Client: What surface of the target does this minibinder cover?

Consultant: It covers a helix, a neighbouring strand and nearby loops on a bacterial enzyme of the catechol 2,3-dioxygenase-like lactoylglutathione lyase family. All structures and binding effects here are model predictions, not experimental findings.

Client: The target sequence is: MTGRPLRGINHVGVTVPDIEAATTFLIEGLGARVIYESFSPDQPPQGNPDLDRELNLAPGTQLVATRMIQVGTGPDIELFQLKADDQRPAARPSDFGLQHLAFYADDMDEAIRRFETAGGTMLSRPKPFLFPMEQGEGNLFCYGQTPWRMMIELITVGSPMAYEHETPLRRWHAHS

The starting binder, 75 residues long, is: MSKKVIELVKEALKKLVADFGKSTGDPEYADNMTKAEQKHAIRLVKRHNADNPEIKNMTKKDPDELLEFLEELQK

The two are predicted to dock like this:
Amino acid sequence: MTGRPLRGINHVGVTVPDIEAATTFLIEGLGARVIYESFSPDQPPQGNPDLDRELNLAPGTQLVATRMIQVGTGPDIELFQLKADDQRPAARPSDFGLQHLAFYADDMDEAIRRFETAGGTMLSRPKPFLFPMEQGEGNLFCYGQTPWRMMIELITVGSPMAYEHETPLRRWHAHS
Amino acid sequence: MSKKVIELVKEALKKLVADFGKSTGDPEYADNMTKAEQKHAIRLVKRHNADNPEIKNMTKKDPDELLEFLEELQK
């Protein structure tokens, strides 16, 4: 008996301004696949005051579209396009809440090329991880932004990280 | 529906399938698009050709109906 209440992250929700443009970016930039649509943009947007309250949405929010995105073997991304009053731009990493999503790459240069060609903006070149517990040969990171300014990290892990000497716990690893 | 509109949709879909296949790095992707991906591609075609009178006549069909129509034309 494991005694663990949860088996991991199932998916992450992301609200985007244009679900078709965001879908194109995720496919071309991150190699994503679209699994299915839960609500089609080909029908009128729908509101539900009970869901506004239950999901902490702005009153009068309209669902335009939602679909499930898969990137590699990781948790899924649930995309939403919503219409609401006073929608704010993407949060900065210094704001409280979800700061970024990180994606495992095998070839950093190719991952960057695809990210930029699809319309993403890299904020830096690849660098060794900053913190000693994560460092090792080929352990690199860099940050970029999607076209809607969501923070994305690309990482490579070419060698074991130093933290592995301190604990039997291992970070999730996206390998075949 | 005119043959010209049918050919425009076919060419755009072929291009989108080829582009998706190249972008995924998966050699089987182009032949294995999901229905959701195909509907996404159809919406891009409609958006890209919004001012074309022949495509405007198709804008009232939902993507499921357009997909079925394309499948029938390929038989």

Each step is compared with the template, the best design so far. What does Y29N+R43T do?

Consultant: It ranks lower, so the template stays. Binder Tyr29 rests against target Arg33, while Arg43, on the binder's second helix, forms salt bridges with target Glu20, Glu37 and Asp42. Short, neutral threonine probably cannot replace those bridges, but the variant has no reliable pose, and either swap could be responsible.

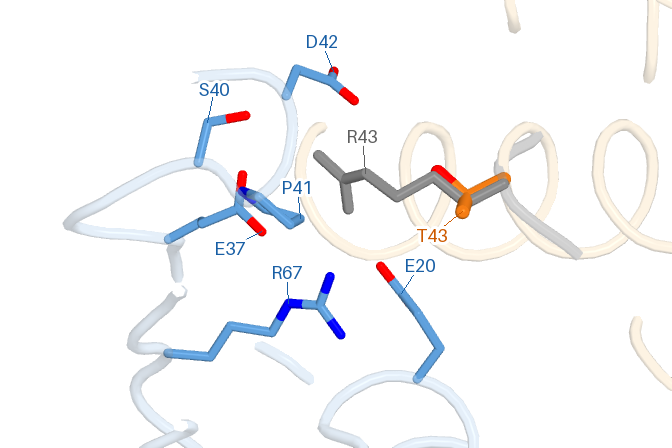
R43T is shown near target Glu20, Glu37 and Asp42, with the old side chain gray, the new one orange and target residues blue. Dashes in these pictures mark polar contacts in a single prediction; a bond that most other predictions lack is treated as absent in the text.

Client: What about T24W+H48K?

Consultant: That ranks far higher and becomes the template. Binder Thr24, on the first helix, only grazes target Arg114, whereas tryptophan lies against target Leu30, Gly31 and Arg114. Binder position 48 makes no lasting contact either way. The broad ring may help by covering more surface, though its effect is not isolated.

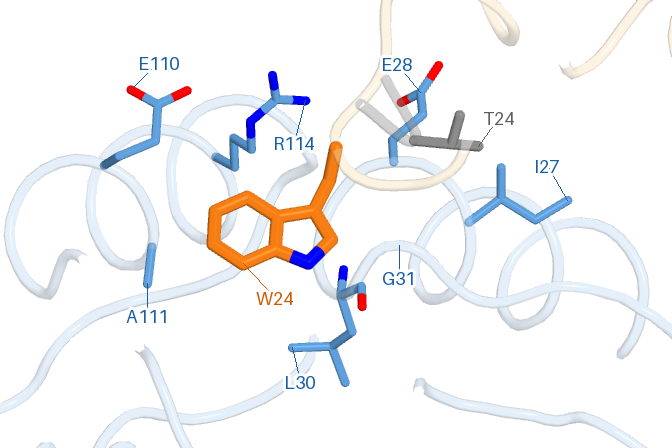
T24W is shown with target Leu30, Gly31 and Arg114.

Client: How does R43H fare?

Consultant: It is predicted to be very damaging and is dropped. Histidine keeps the binder's contacts with target Glu20 and Pro41, but loses the salt bridges and a hydrogen bond to target Ser40. This lone swap suggests that the acidic patch needs arginine's reach and positive charge, even with target Arg67 close by.

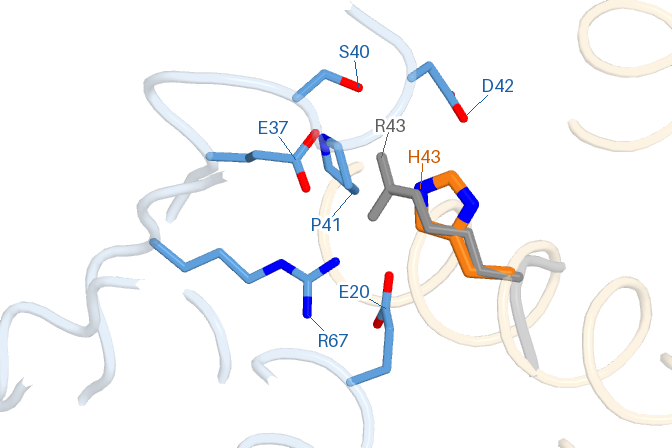
R43H is shown with target Glu20, Glu37, Ser40, Pro41 and Asp42.

Client: And W24T+Q74K?

Consultant: The pair is expected to help, and both swaps carry forward. Back as threonine, binder residue 24 touches only target Gly31, and position 74 has no steady contact before or after. Elsewhere, binder Lys39 gains a salt bridge to target Glu37. Tryptophan thus appears dispensable. Both steps at position 24 also add a lysine, which might suit this acidic surface, but the contacts do not settle the cause.

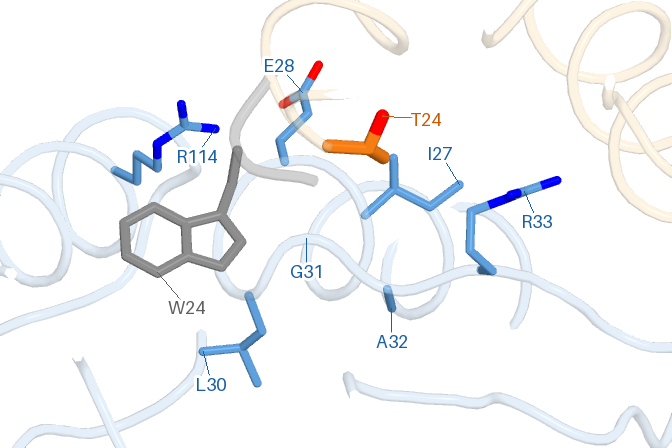
W24T is shown with target Leu30, Gly31, Arg33 and Arg114.

Client: What happens with N32W+H40Y?

Consultant: By the model, it is far less likely to bind, so neither swap stays. In the template, binder Asn32 makes a backbone hydrogen bond with target Arg33. Binder His40 nestles against the target helix, hydrogen bonding to its Glu20 and Thr24. Bulkier rings may fit poorly at either site, but the variant cannot be placed with confidence.

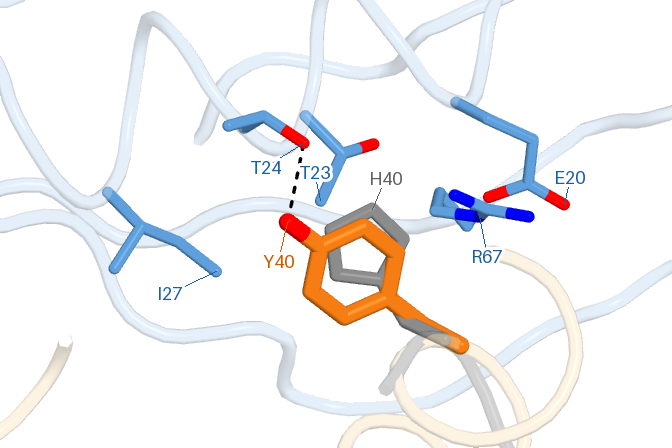
H40Y is shown with target Glu20, Thr23 and Thr24.

Client: Where does D26Q+A36R+R43H rank?

Consultant: Far lower, leaving the template as it is. Binder Asp26 normally pairs with target Arg33, and binder Ala36 sits against target Val34 and Tyr36. Glutamine removes a charge, and arginine may crowd the alanine's site, though no dependable pose shows this. R43H hurts alone, so the other swaps' share is unknown.

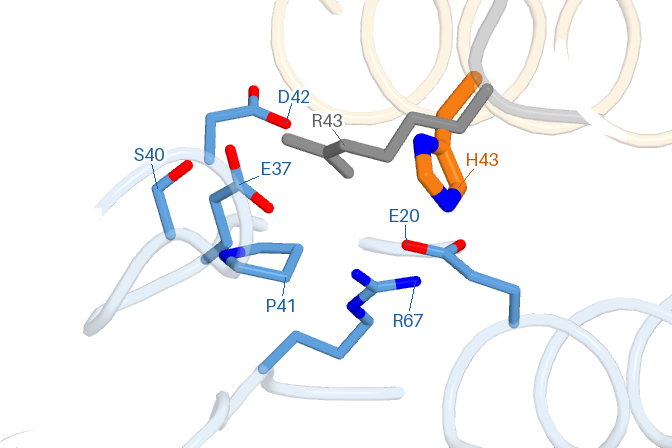
R43H is shown on the earlier design's pose, near target Glu20, Glu37 and Asp42.

Client: What does P63F do?

Consultant: It is predicted to be advantageous and joins the template. Proline, in the binder's fourth helix, has no stable target contact, and phenylalanine just brushes target Asp42. So faint a contact explains little. Replacing proline might instead steady the binder's helix.

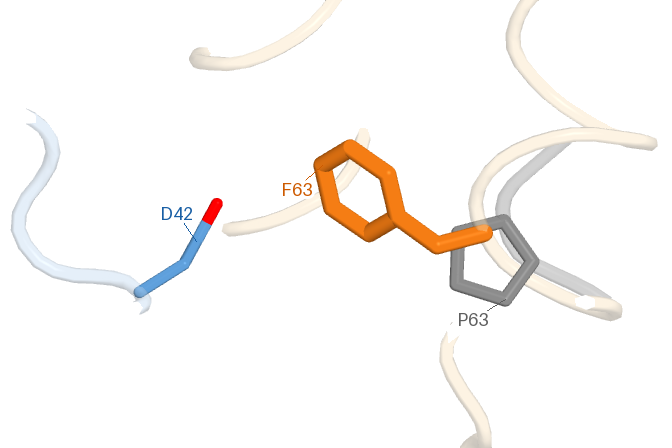
P63F is shown with target Asp42.

Client: How about Y29F+E37D+F63H?

Consultant: That is expected to hurt badly and is set aside. Binder Glu37 lies against target Arg33 and Val34, forming a salt bridge to the former and a hydrogen bond to the latter's backbone. The shorter aspartate keeps only the hydrogen bond. Binder Phe29 still meets target Arg33 and adds Ile27, while binder His63 loses the faint Asp42 contact. Contacts with target Ile27 and Arg114 also pass from binder Ser23 to binder Thr24. The lost bridge is a plausible cause, but it is not isolated.

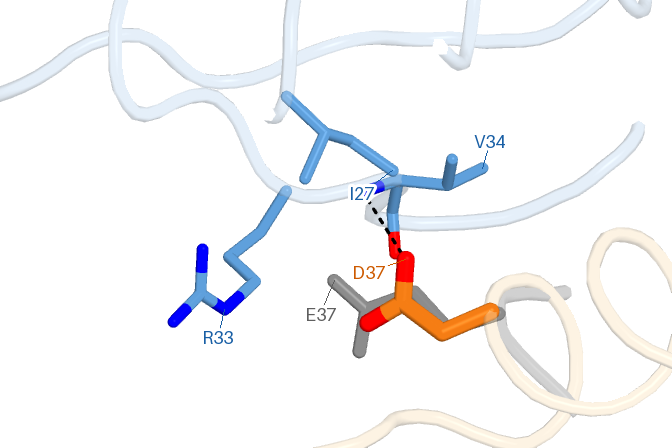
E37D is shown with target Ile27, Arg33 and Val34.

Client: And S23E+E28N?

Consultant: It ranks lower, so the template holds. At binder position 23, glutamate keeps serine's backbone hydrogen bond to target Arg114 and adds a salt bridge there, but loses contact with target Ile27. It also places a negative charge against target Glu28, which may offset the new bridge. Binder position 28 has no regular target partner in either form, though it could matter indirectly.

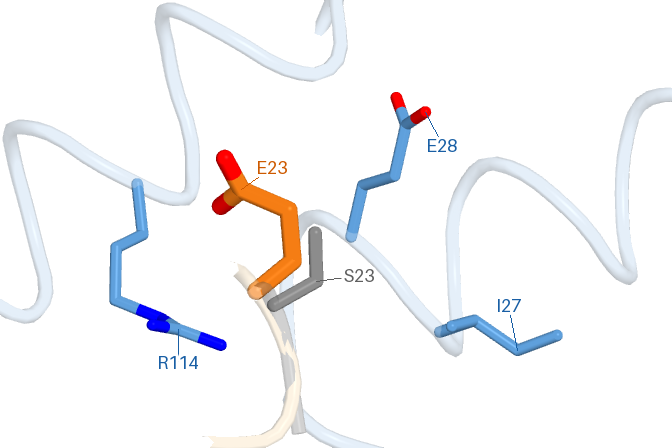
S23E is shown with target Ile27, Glu28 and Arg114.

Client: What comes of A36M+R43Y?

Consultant: The model finds it much less likely to bind, and it is not kept. Methionine may be too large where binder Ala36 meets target Val34 and Tyr36, and tyrosine lacks the charge that binder Arg43 offers the acidic patch. Without a trustworthy pose, both explanations remain inferences.

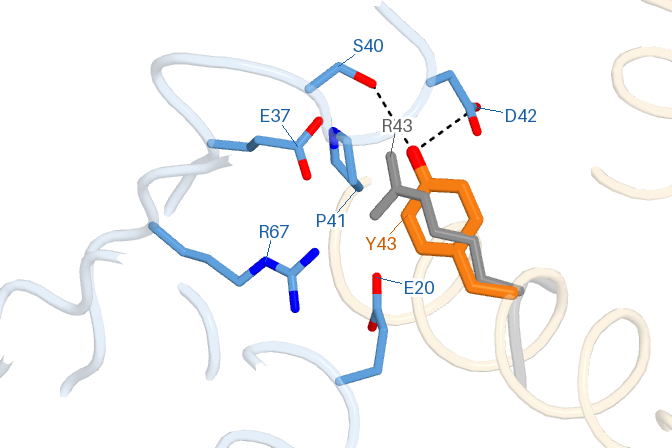
R43Y is shown with target Glu20, Glu37, Pro41 and Asp42.

Client: How does T24N+E37Q compare?

Consultant: It is predicted to be damaging, and the template is unchanged. Binder Gln37 retains the hydrogen bond to target Val34's backbone and touches Ile27, but loses the salt bridge to Arg33. Binder residue 24 also leaves target Arg33, with asparagine bonding to the backbone of target Ile27. Binder Tyr29 gains hydrogen bonds to target Ala32 and Arg33, which apparently do not compensate. Again, a lower rank accompanies the lost bridge.

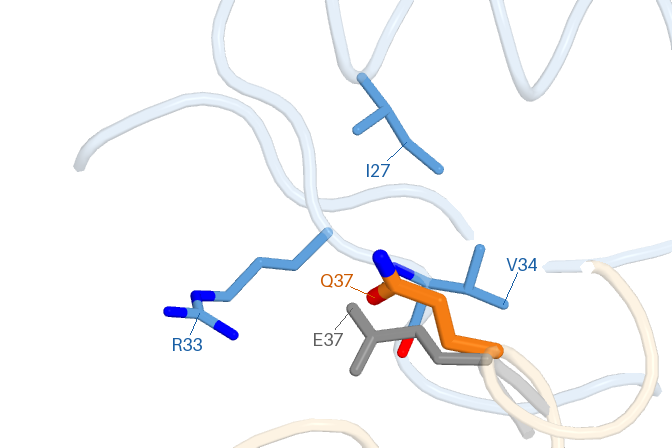
E37Q is shown with target Ile27, Arg33 and Val34.

Client: What about S23N+T34F+R47W?

Consultant: This ranks far lower and is discarded. In the template, binder Ser23 touches target Ile27 and Glu28, binder Thr34 hydrogen bonds to target Val34's backbone, and binder Arg47 pairs with target Asp18. Large aromatic groups would probably disrupt those last polar links, but the model gives no convincing arrangement, and no single swap can be blamed.

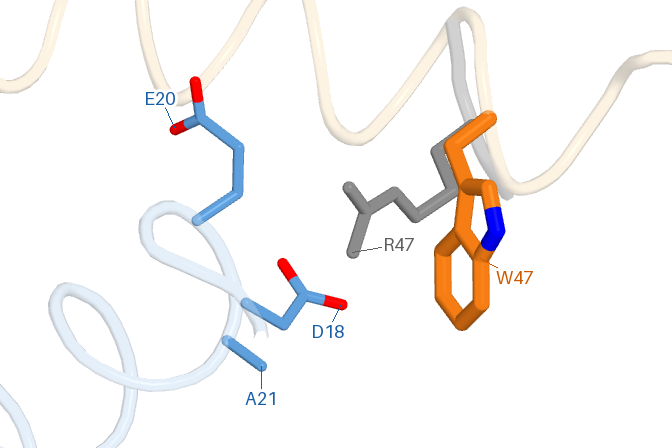
R47W is shown on the earlier design's pose, near target Asp18, Glu20 and Ala21.

Client: What does E37I do?

Consultant: It is expected to hurt greatly, so glutamate stays. Isoleucine's branched, nonpolar side chain can neither pair with target Arg33 nor hydrogen bond to target Val34's backbone. No reliable pose emerges, but this single swap suggests that the interface depends on glutamate's polar contacts.

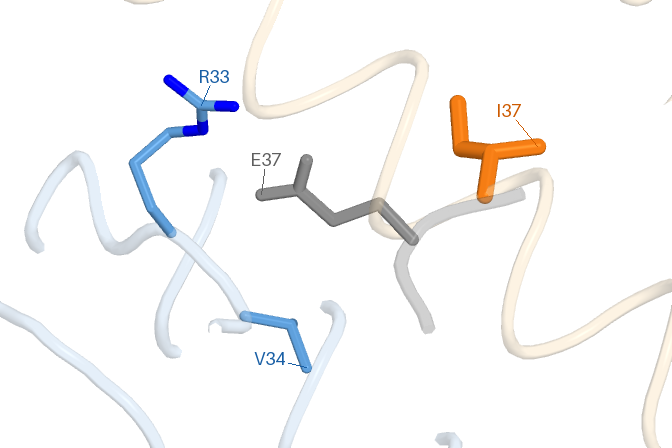
E37I is shown on the earlier design's pose, near target Arg33 and Val34.

Client: And M33Q+R43H?

Consultant: It ranks far below the template and is dropped. Binder residue 33 only skims target Arg33, whether methionine or glutamine. Binder His43 again touches target Glu20 and Pro41 without the salt bridges, and some contacts shift from binder Ser23 to its neighbour Thr24. Given its effect alone, R43H is probably enough to explain the fall.

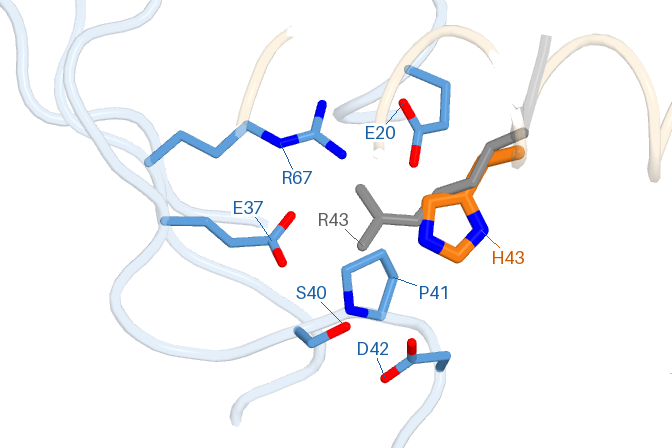
R43H is shown with target Glu20, Glu37, Pro41 and Asp42.

Client: How does D19K+D31K+L44E fare?

Consultant: It is more likely to bind, by the model, and becomes the template. Binder Asp19 has no steady partner, whereas Lys19 forms a salt bridge with target Glu28. Binder Glu44 keeps leucine's contact with target Thr24 and adds a hydrogen bond. Binder position 31 makes no lasting contact either way. Meanwhile, binder Asp26 loses its bridge to target Arg33, and binder Arg47 trades target Asp18 and Glu20 for Ala21. The new polar contacts may outweigh these losses, but the credit belongs to the swaps together.

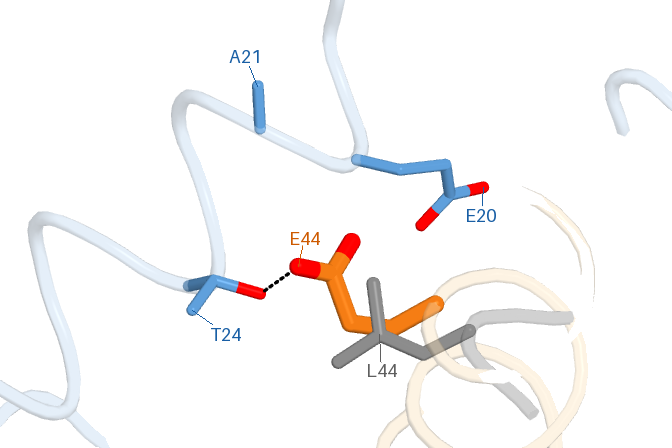
L44E is shown with target Glu20, Ala21 and Thr24.

Client: Which design ranks highest overall?

Consultant: That template, which ranks far above the start and has a confidently predicted interface. It carries D19K+D31K+L44E+H48K+P63F+Q74K, and its sequence is: MSKKVIELVKEALKKLVAKFGKSTGDPEYAKNMTKAEQKHAIREVKRKNADNPEIKNMTKKDFDELLEFLEELKK

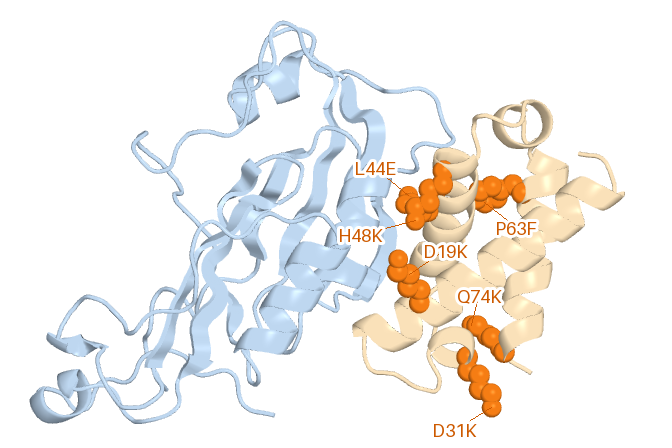
The final complex is shown with the target pale blue, the binder pale orange and side chains that differ from the start as orange spheres.

Client: So what does this target want from a binder?

Consultant: The predictions most clearly favor two charged binder residues: arginine at 43, reaching target Glu20, Glu37 and Asp42, and glutamate at 37, engaging target Arg33 and the Val34 backbone. Phenylalanine also beats proline at binder position 63, for uncertain reasons.

On the weaker evidence of combined swaps, they favor the binder's aromatic Tyr29, polar Asn32 and Thr34, and small Ala36 along the target strand. Along the target helix, they favor positive Lys19, small Ser23, and hydrogen-bonding His40 and Glu44. They argue against shortening or neutralizing binder residues 37 and 43 and, more tentatively, against adding bulk at binder positions 32, 34, 36 and 40.